# Minibinder variants against an Actinomycetota Xre/MbcA/ParS-like antitoxin protein

A tryptophan on one of the target's helices was the most distinctive residue of this site, which also took in nonpolar and acidic residues on nearby loops. The target was an antitoxin Xre/MbcA/ParS-like toxin-binding domain-containing protein from Actinomycetota, and the binder was an 86-residue helical miniprotein.

Target sequence, possibly a single domain of the protein: MTPAPPPPEGRLLVGPFLTEREFERRVHAPRGSVRDHAFLLRIDGLLSLEPVYPVFQLDGDVVRADMAWLVTLLKKTMSDLDACDWVYRHSDSLAGLTPIEWLNRSLSLEEAARAIPHG

Starting binder: MSELSNEEMFLEFLKGMHEMGLLSDSQYRAAREAFERVKEELGEREESRSARVWPRAFQAVVRLYRRGASDEEVYEALRAIFRERR

In silico complex, binder last:
Amino acid sequence: MTPAPPPPEGRLLVGPFLTEREFERRVHAPRGSVRDHAFLLRIDGLLSLEPVYPVFQLDGDVVRADMAWLVTLLKKTMSDLDACDWVYRHSDSLAGLTPIEWLNRSLSLEEAARAIPHG
Amino acid sequence: MSELSNEEMFLEFLKGMHEMGLLSDSQYRAAREAFERVKEELGEREESRSARVWPRAFQAVVRLYRRGASDEEVYEALRAIFRERR
Repeated sequence: MTPAPPPPEGRLLVGPFLTEREFERRVHAPRGSVRDHAFLLRIDGLLSLEPVYPVFQLDGDVVRADMAWLVTLLKKTMSDLDACDWVYRHSDSLAGLTPIEWLNRSLSLEEAARAIPHG
Repeated sequence: MSELSNEEMFLEFLKGMHEMGLLSDSQYRAAREAFERVKEELGEREESRSARVWPRAFQAVVRLYRRGASDEEVYEALRAIFRERR
């Protein structure tokens, strides 16, 4: 009996994702205007040669301000890929909620920021 | 633990949206001027819920300008948001 294959790589990468052009269209940005910004998650090399942007950072067609606030802090200490992983992991510091659940309940942004891993 | 000030974060987000082309030059300047005027009017108060008003203020600027709001409408919205717990 052949053992089951190992699970996929350990990062939690929750879609959906947009290509750069799709992201630009979604937020009504001019073509070529969306680049690497401190308040956005942008992942290179995930699906194709082009970068992709997680949809969870949007509220409809607008950049989600609370997530953008948190992302800016996350990117001071980790990569975009690690930040994408962190926002979907349960945190004891956030009463067992994920950072996304915490923000969706409009709970303290300062406490979410304090939950960010530091060195 | 010294973190980023809420004002610094707000201004950085406006700058970032401008760099992305989601705020025009005039909208960016008007939003910054509106914020400075609101600050002067309110005396830079901090409330226990002040952290939540900053994302709301940022979101309001972006949403209003996208819907064609005037600079005055943006200013009034910022004023209302920052007075919320007055």

At the start, binder helix 1 ran from target W69 to target F39, while helix 4 lay against target residues including D59, D61, V62 and A65. Each variant was made from the best design so far. All structures and binding effects were model predictions, and experiments might show something different.

Variant 1. L22W swapped a leucine in the loop after binder helix 1 that rested on target V27 and A29. Predicted affinity was about the same, so leucine stayed. The tryptophan hydrogen-bonded to the backbone of target V27 and reached target V62 and V63, but the contact with target A29 went, and binder M17 left target F39. Gains and losses may have cancelled.

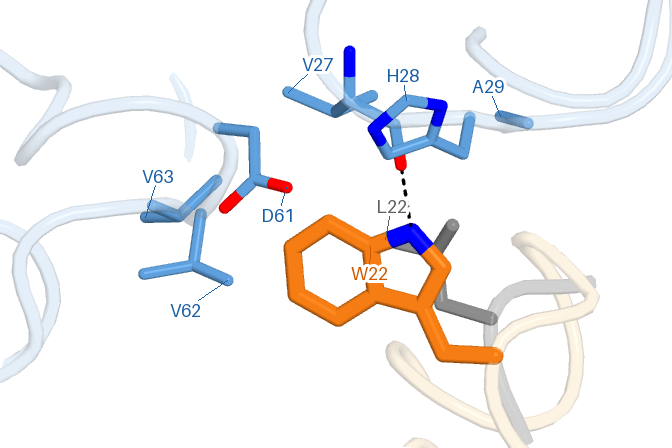
L22W near target V27, A29, V62 and V63, with the old side chain gray, the new one orange and target residues blue. The close-ups each come from a single predicted structure, whose polar contacts are dashed; the text goes by what most predictions agree on, which may be fewer bonds.

Variant 2. M20T replaced a helix 1 methionine that lay against target H37, F39 and L40 and made a backbone hydrogen bond to target S33. Predicted affinity decreased, and the swap was dropped. The variant could not be placed reliably on the target; a short, branched threonine plausibly lacked the reach to cover that patch.

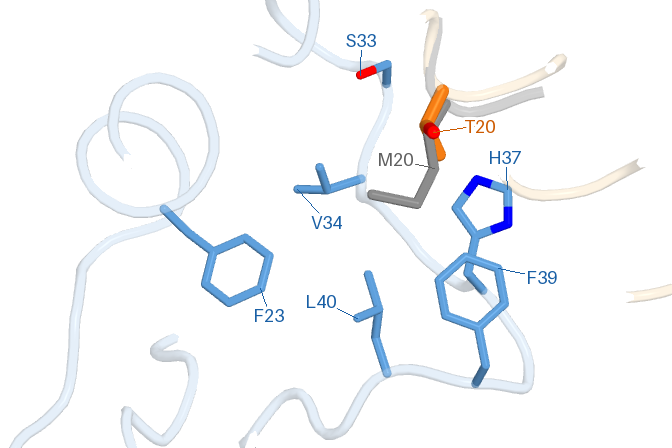
M20T with target S33, V34, H37, F39 and L40.

Variant 3. M1L changed the binder's first residue, which touched target H118, and R66K changed a helix 4 arginine that touched target H28 and held target D61 by a salt bridge and a hydrogen bond to its backbone. Predicted affinity increased greatly, and both swaps were carried forward. L1 had no lasting contact, while binder K66 and Y65 settled on target V62. The slimmer lysine may have fitted that loop better, though this variant could not separate the two swaps.

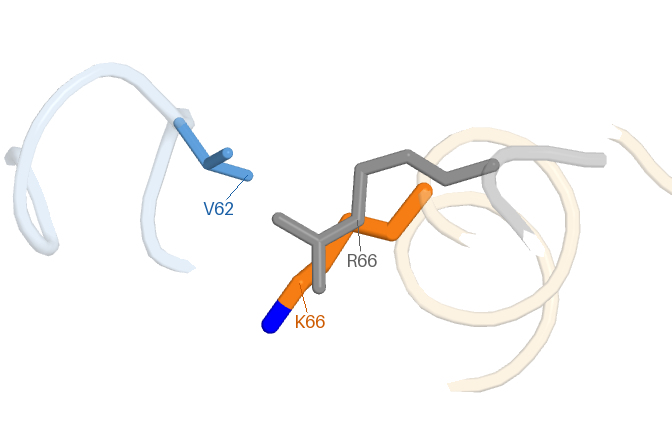
R66K beside target V62, with the old binder overlaid on the new pose.

Variant 4. M9Y and E19D both altered helix 1, where M9 touched target T72, L73 and K76, and E19 formed a salt bridge with target R35. A large decrease in predicted affinity followed, and neither was kept. Y9 hydrogen-bonded to target K76, but D19 only grazed target H37. The binder shifted, taking its F58 off target A68 and W69. The bulkier ring, the shorter acid or both could have been responsible.

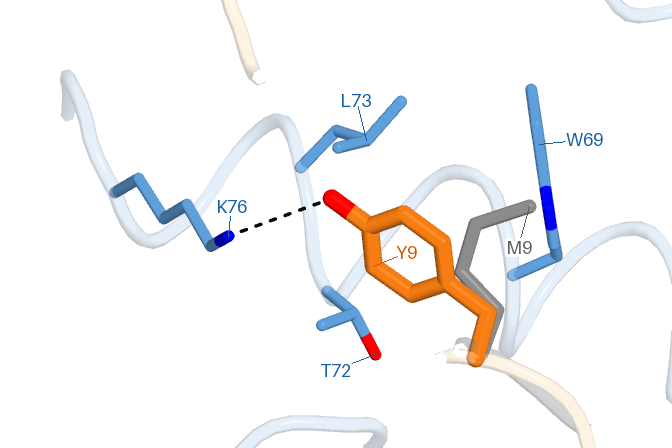
M9Y with target W69, T72, L73 and K76, the old binder overlaid on the new pose.

Variant 5. F13L changed a helix 1 contact with target F39, and Q59W a helix 4 contact with target A65. The pair decreased predicted affinity sharply and was discarded. Both new residues kept those partners, with L13 adding target W69 and W59 adding target V62, but binder F58 and V62 lost their packing. Moving bulk from one helix to the other may have spoiled their joint fit.

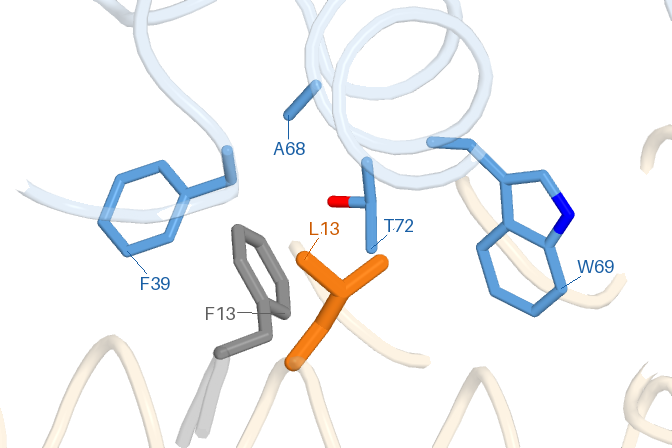
F13L with target F39, A68, W69 and T72.

Variant 6. E12F replaced a helix 1 glutamate that only brushed target F39. Predicted affinity decreased greatly, so glutamate remained. The ring lay on target A38 and F39, while binder F58 and V62 came away from the target. Extra packing at this edge may have cost helix 4 some of its fit.

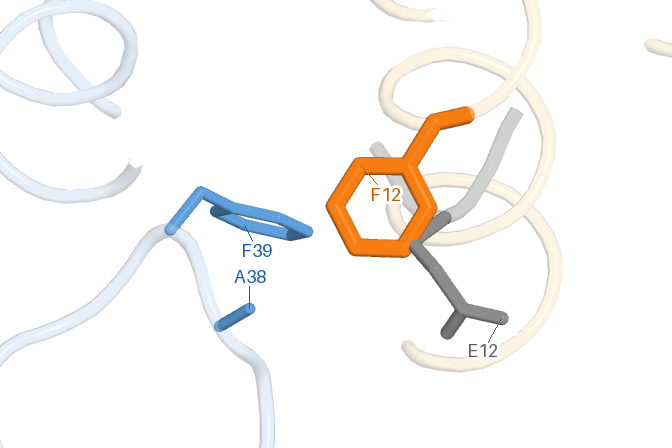
E12F beside target A38 and F39.

Variant 7. M17S shortened a helix 1 residue in marginal contact with target F39, and K66R restored arginine where lysine rested on target V62. The result was a decrease in predicted affinity, and both were dropped. R66 regained its contacts with target H28 and D61, and S17 remained marginal, but the binder shifted and its F58 and V62 lost their packing. The recovered polar bonds apparently did not offset the other changes.

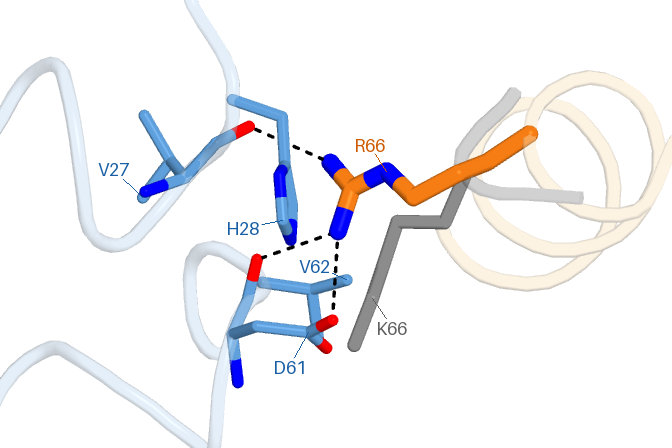
K66R with target V27, H28, D61 and V62, the old binder overlaid on the new pose.

Variant 8. E12I put a branched hydrocarbon in place of the glutamate at the edge of target F39. Predicted affinity decreased steeply, and the swap was not kept. Isoleucine merely skimmed target A38 and F39, and helix 4 lost contacts. With two nonpolar replacements faring alike, glutamate probably contributed through its charge or its compatibility with water.

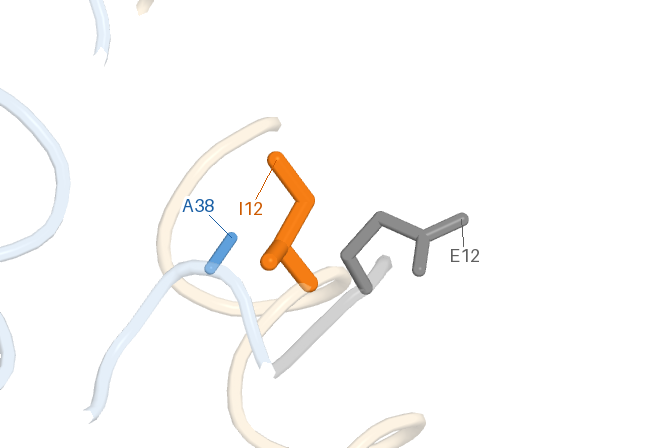
E12I beside target A38.

Variant 9. E19S replaced the salt-bridge partner of target R35, and V62M lengthened a helix 4 valine that touched target A65. Together they greatly decreased predicted affinity and were set aside. Serine only brushed target S33 and H37, methionine found no lasting partner, and binder Y65 and K66 left target V62. Either the missing charge pair or the disturbed helix 4 could explain the result.

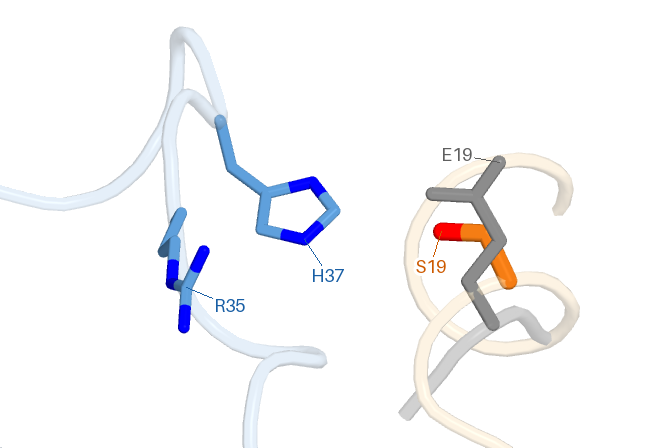
E19S with target R35 and H37.

Variant 10. A51P swapped a helix 4 alanine that lightly touched target E110. There was a large decrease in predicted affinity, and alanine stayed. Proline sat against target E110 and other contacts were unchanged, so the contacts offered no explanation. Its rigid ring and missing amide hydrogen may have strained the helix.

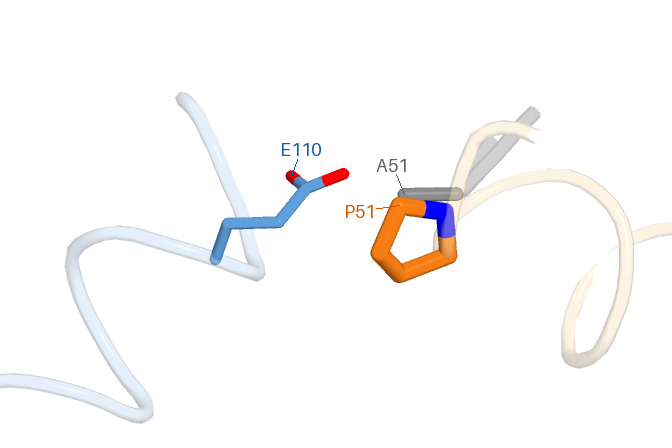
A51P beside target E110, with the old binder overlaid on the new pose.

Variant 11. F58V replaced the helix 4 ring that lay on target A68 and W69. Predicted affinity decreased, and valine was not adopted. It made no consistent contact, the binder shifted, and binder F13 took up those target residues. Valine probably gave up the ring's packing without supplying anything in return.

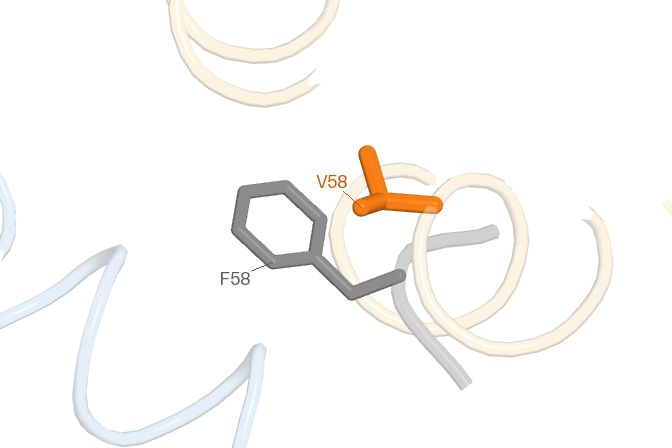
F58V, with the old binder overlaid on the new pose and no target residue near enough to draw.

Variant 12. F58N put a small amide in place of the same ring on target A68 and W69. Predicted affinity increased, making this the best design so far. Asparagine hydrogen-bonded to target W69, whose indole NH can donate to an amide oxygen. Binder N6 also met that tryptophan, and binder F13 moved from target F39 to target A65 and A68. Unlike valine, asparagine seemed to free space while adding a bond of its own.

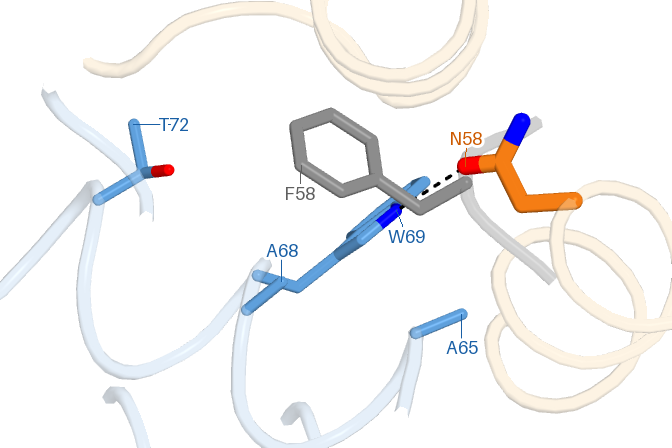
F58N with target A65, A68, W69 and T72.

Variant 13. L4W and L22M changed two loop leucines, the first on target K76 and the second on target V27 and A29. Predicted affinity hardly moved, so both leucines stayed. W4 added target T72 and M22 switched to target V62, but binder M20 and K66 lost hydrogen bonds, perhaps offsetting the new packing.

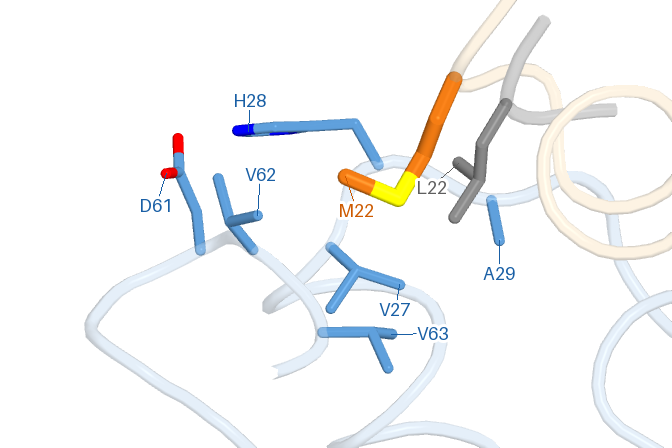
L22M near target V27, A29, V62 and V63.

Variant 14. M17I swapped a helix 1 methionine that by now rested on target F39 and V63. It left predicted affinity essentially unchanged and was not carried forward. Isoleucine touched the same residues, suggesting that either nonpolar shape would serve.

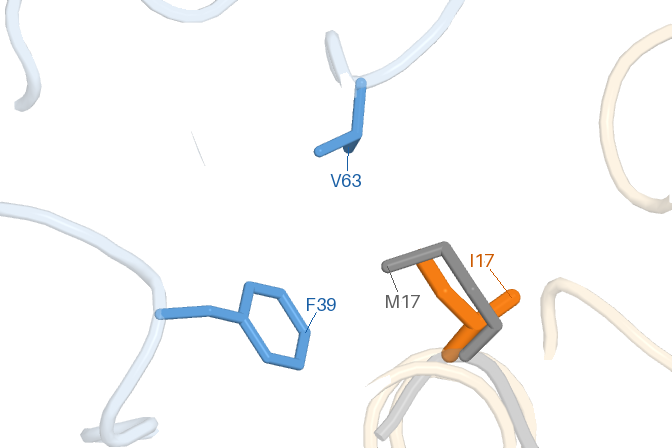
M17I with target F39 and V63.

Variant 15. E19I replaced a glutamate that now only grazed target H37, and N58L replaced the hydrogen-bond partner of target W69. Predicted affinity decreased greatly, and neither swap survived. I19 remained peripheral, L58 lay on target A65, and binder K66 lost a hydrogen bond to target H28. Leucine resembles asparagine in size but has no side-chain hydrogen bonding, a plausible cause, though losing the glutamate may also have mattered.

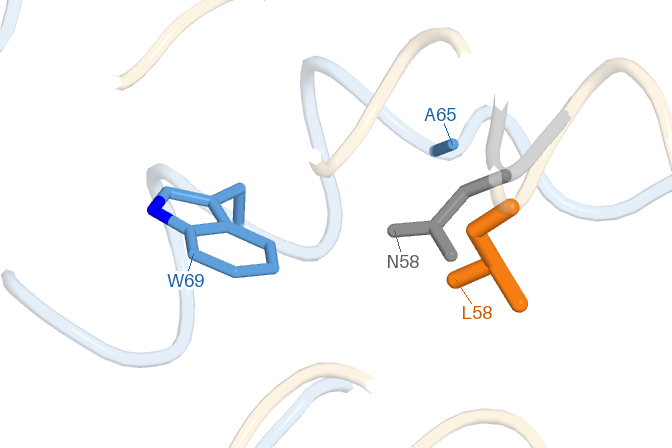
N58L with target A65 and W69.

Variant 16. F10Y added a hydroxyl to a helix 1 ring at the fringe of target W69, and L22V shortened the leucine on target V27 and A29. Predicted affinity held steady, and the best design so far stood. Y10 stayed at the fringe and V22 scarcely reached target V27, suggesting that close packing by this loop residue was dispensable.

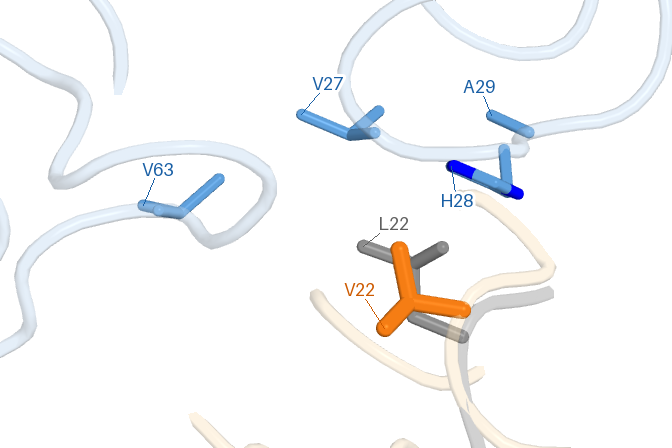
L22V with target V27, H28, A29 and V63.

Variant 17. F13N put an amide in place of the helix 1 ring on target A65 and A68. The decrease in predicted affinity was large, so phenylalanine stayed. N13 touched target W69 instead, and binder Q59 and K66 each lost an interaction. A small polar group was probably poor cover for the two alanines.

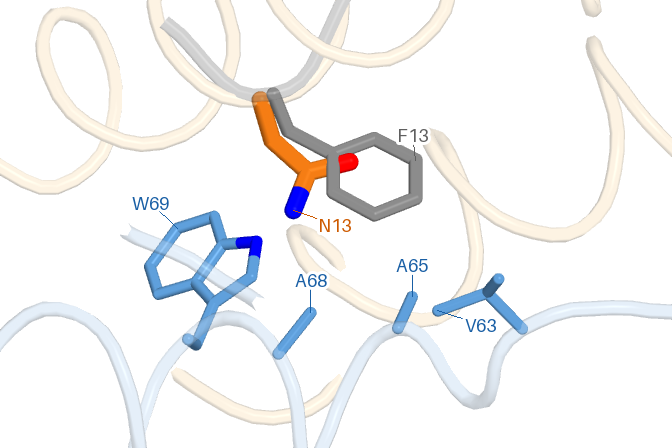
F13N with target V63, A65, A68 and W69.

Variant 18. E46I changed a helix 3 residue with no lasting target contact, and P55A changed a helix 4 proline on target D66 and W69. Predicted affinity increased, and both were kept. I46 stayed off the interface, A55 sat on target A65 and D66, binder N6 hydrogen-bonded to target W69, and binder F13 gained target F39 and V63. Alanine may have allowed a more regular helix, but its effect was not separated from that of E46I.

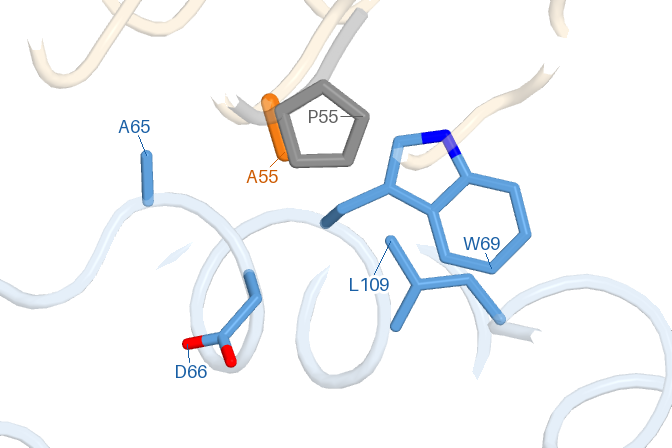
P55A with target A65, D66, W69 and L109.

Variant 19. L1M restored methionine at the binder's first position, where leucine had no stable target contact. Predicted affinity was much the same, and leucine was retained. Methionine found no partner either, which pointed to R66K as the likelier source of the increase in variant 3.

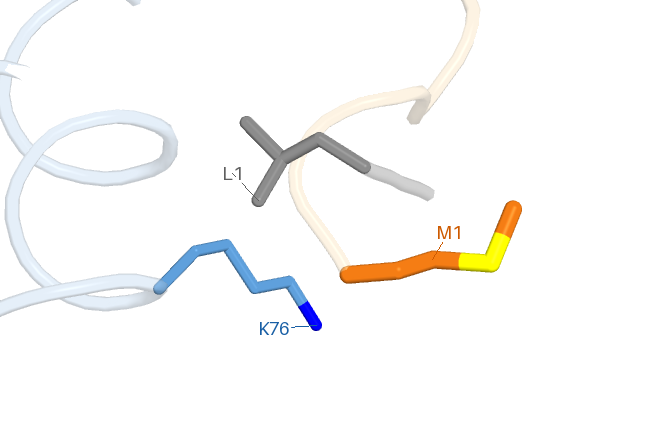
L1M near target K76, with the old binder overlaid on the new pose.

The best design overall was variant 18: LSELSNEEMFLEFLKGMHEMGLLSDSQYRAAREAFERVKEELGERIESRSARVWARANQAVVRLYKRGASDEEVYEALRAIFRERR

It carried M1L, E46I, P55A, F58N and R66K. Its predicted affinity was far above that of the start, and its interface was modelled with confidence.

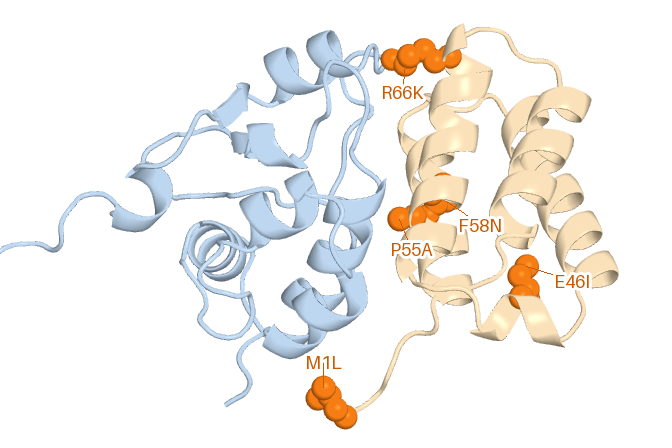
The final complex, with the target pale blue, the binder pale orange and side chains that differ from the start as orange spheres.

## What the target wanted from a binder

Along binder helix 1, the predictions favored sizeable nonpolar side chains: M9 on target W69, T72 and L73; F13 across target F39, V63, A65 and A68; methionine or isoleucine at position 17; and M20 against target V34, H37 and F39. Small amides suited the surroundings of target W69. Binder N58 hydrogen-bonded to it when introduced, although N6 held that role in the final model.

On helix 4, they favored alanine at positions 51 and 55 and a row of polar partners. Binder R52, R63 and K66 formed salt bridges with target D66, D59 and D61 respectively, and binder Q59 bonded to the backbone of target V63 and A65. Lysine appeared preferable to arginine at binder position 66, while the arginines at 52 and 63 were never varied. Binder positions 1 and 22 were tolerant.

The predictions argued against nonpolar residues at binder position 12, small polar ones at 13 or 20, proline at 51 and valine at 58. Replacing binder E19, enlarging binder positions 9, 59 or 62, and placing leucine at 58 also went with large decreases in predicted affinity, though each was tried only alongside another swap.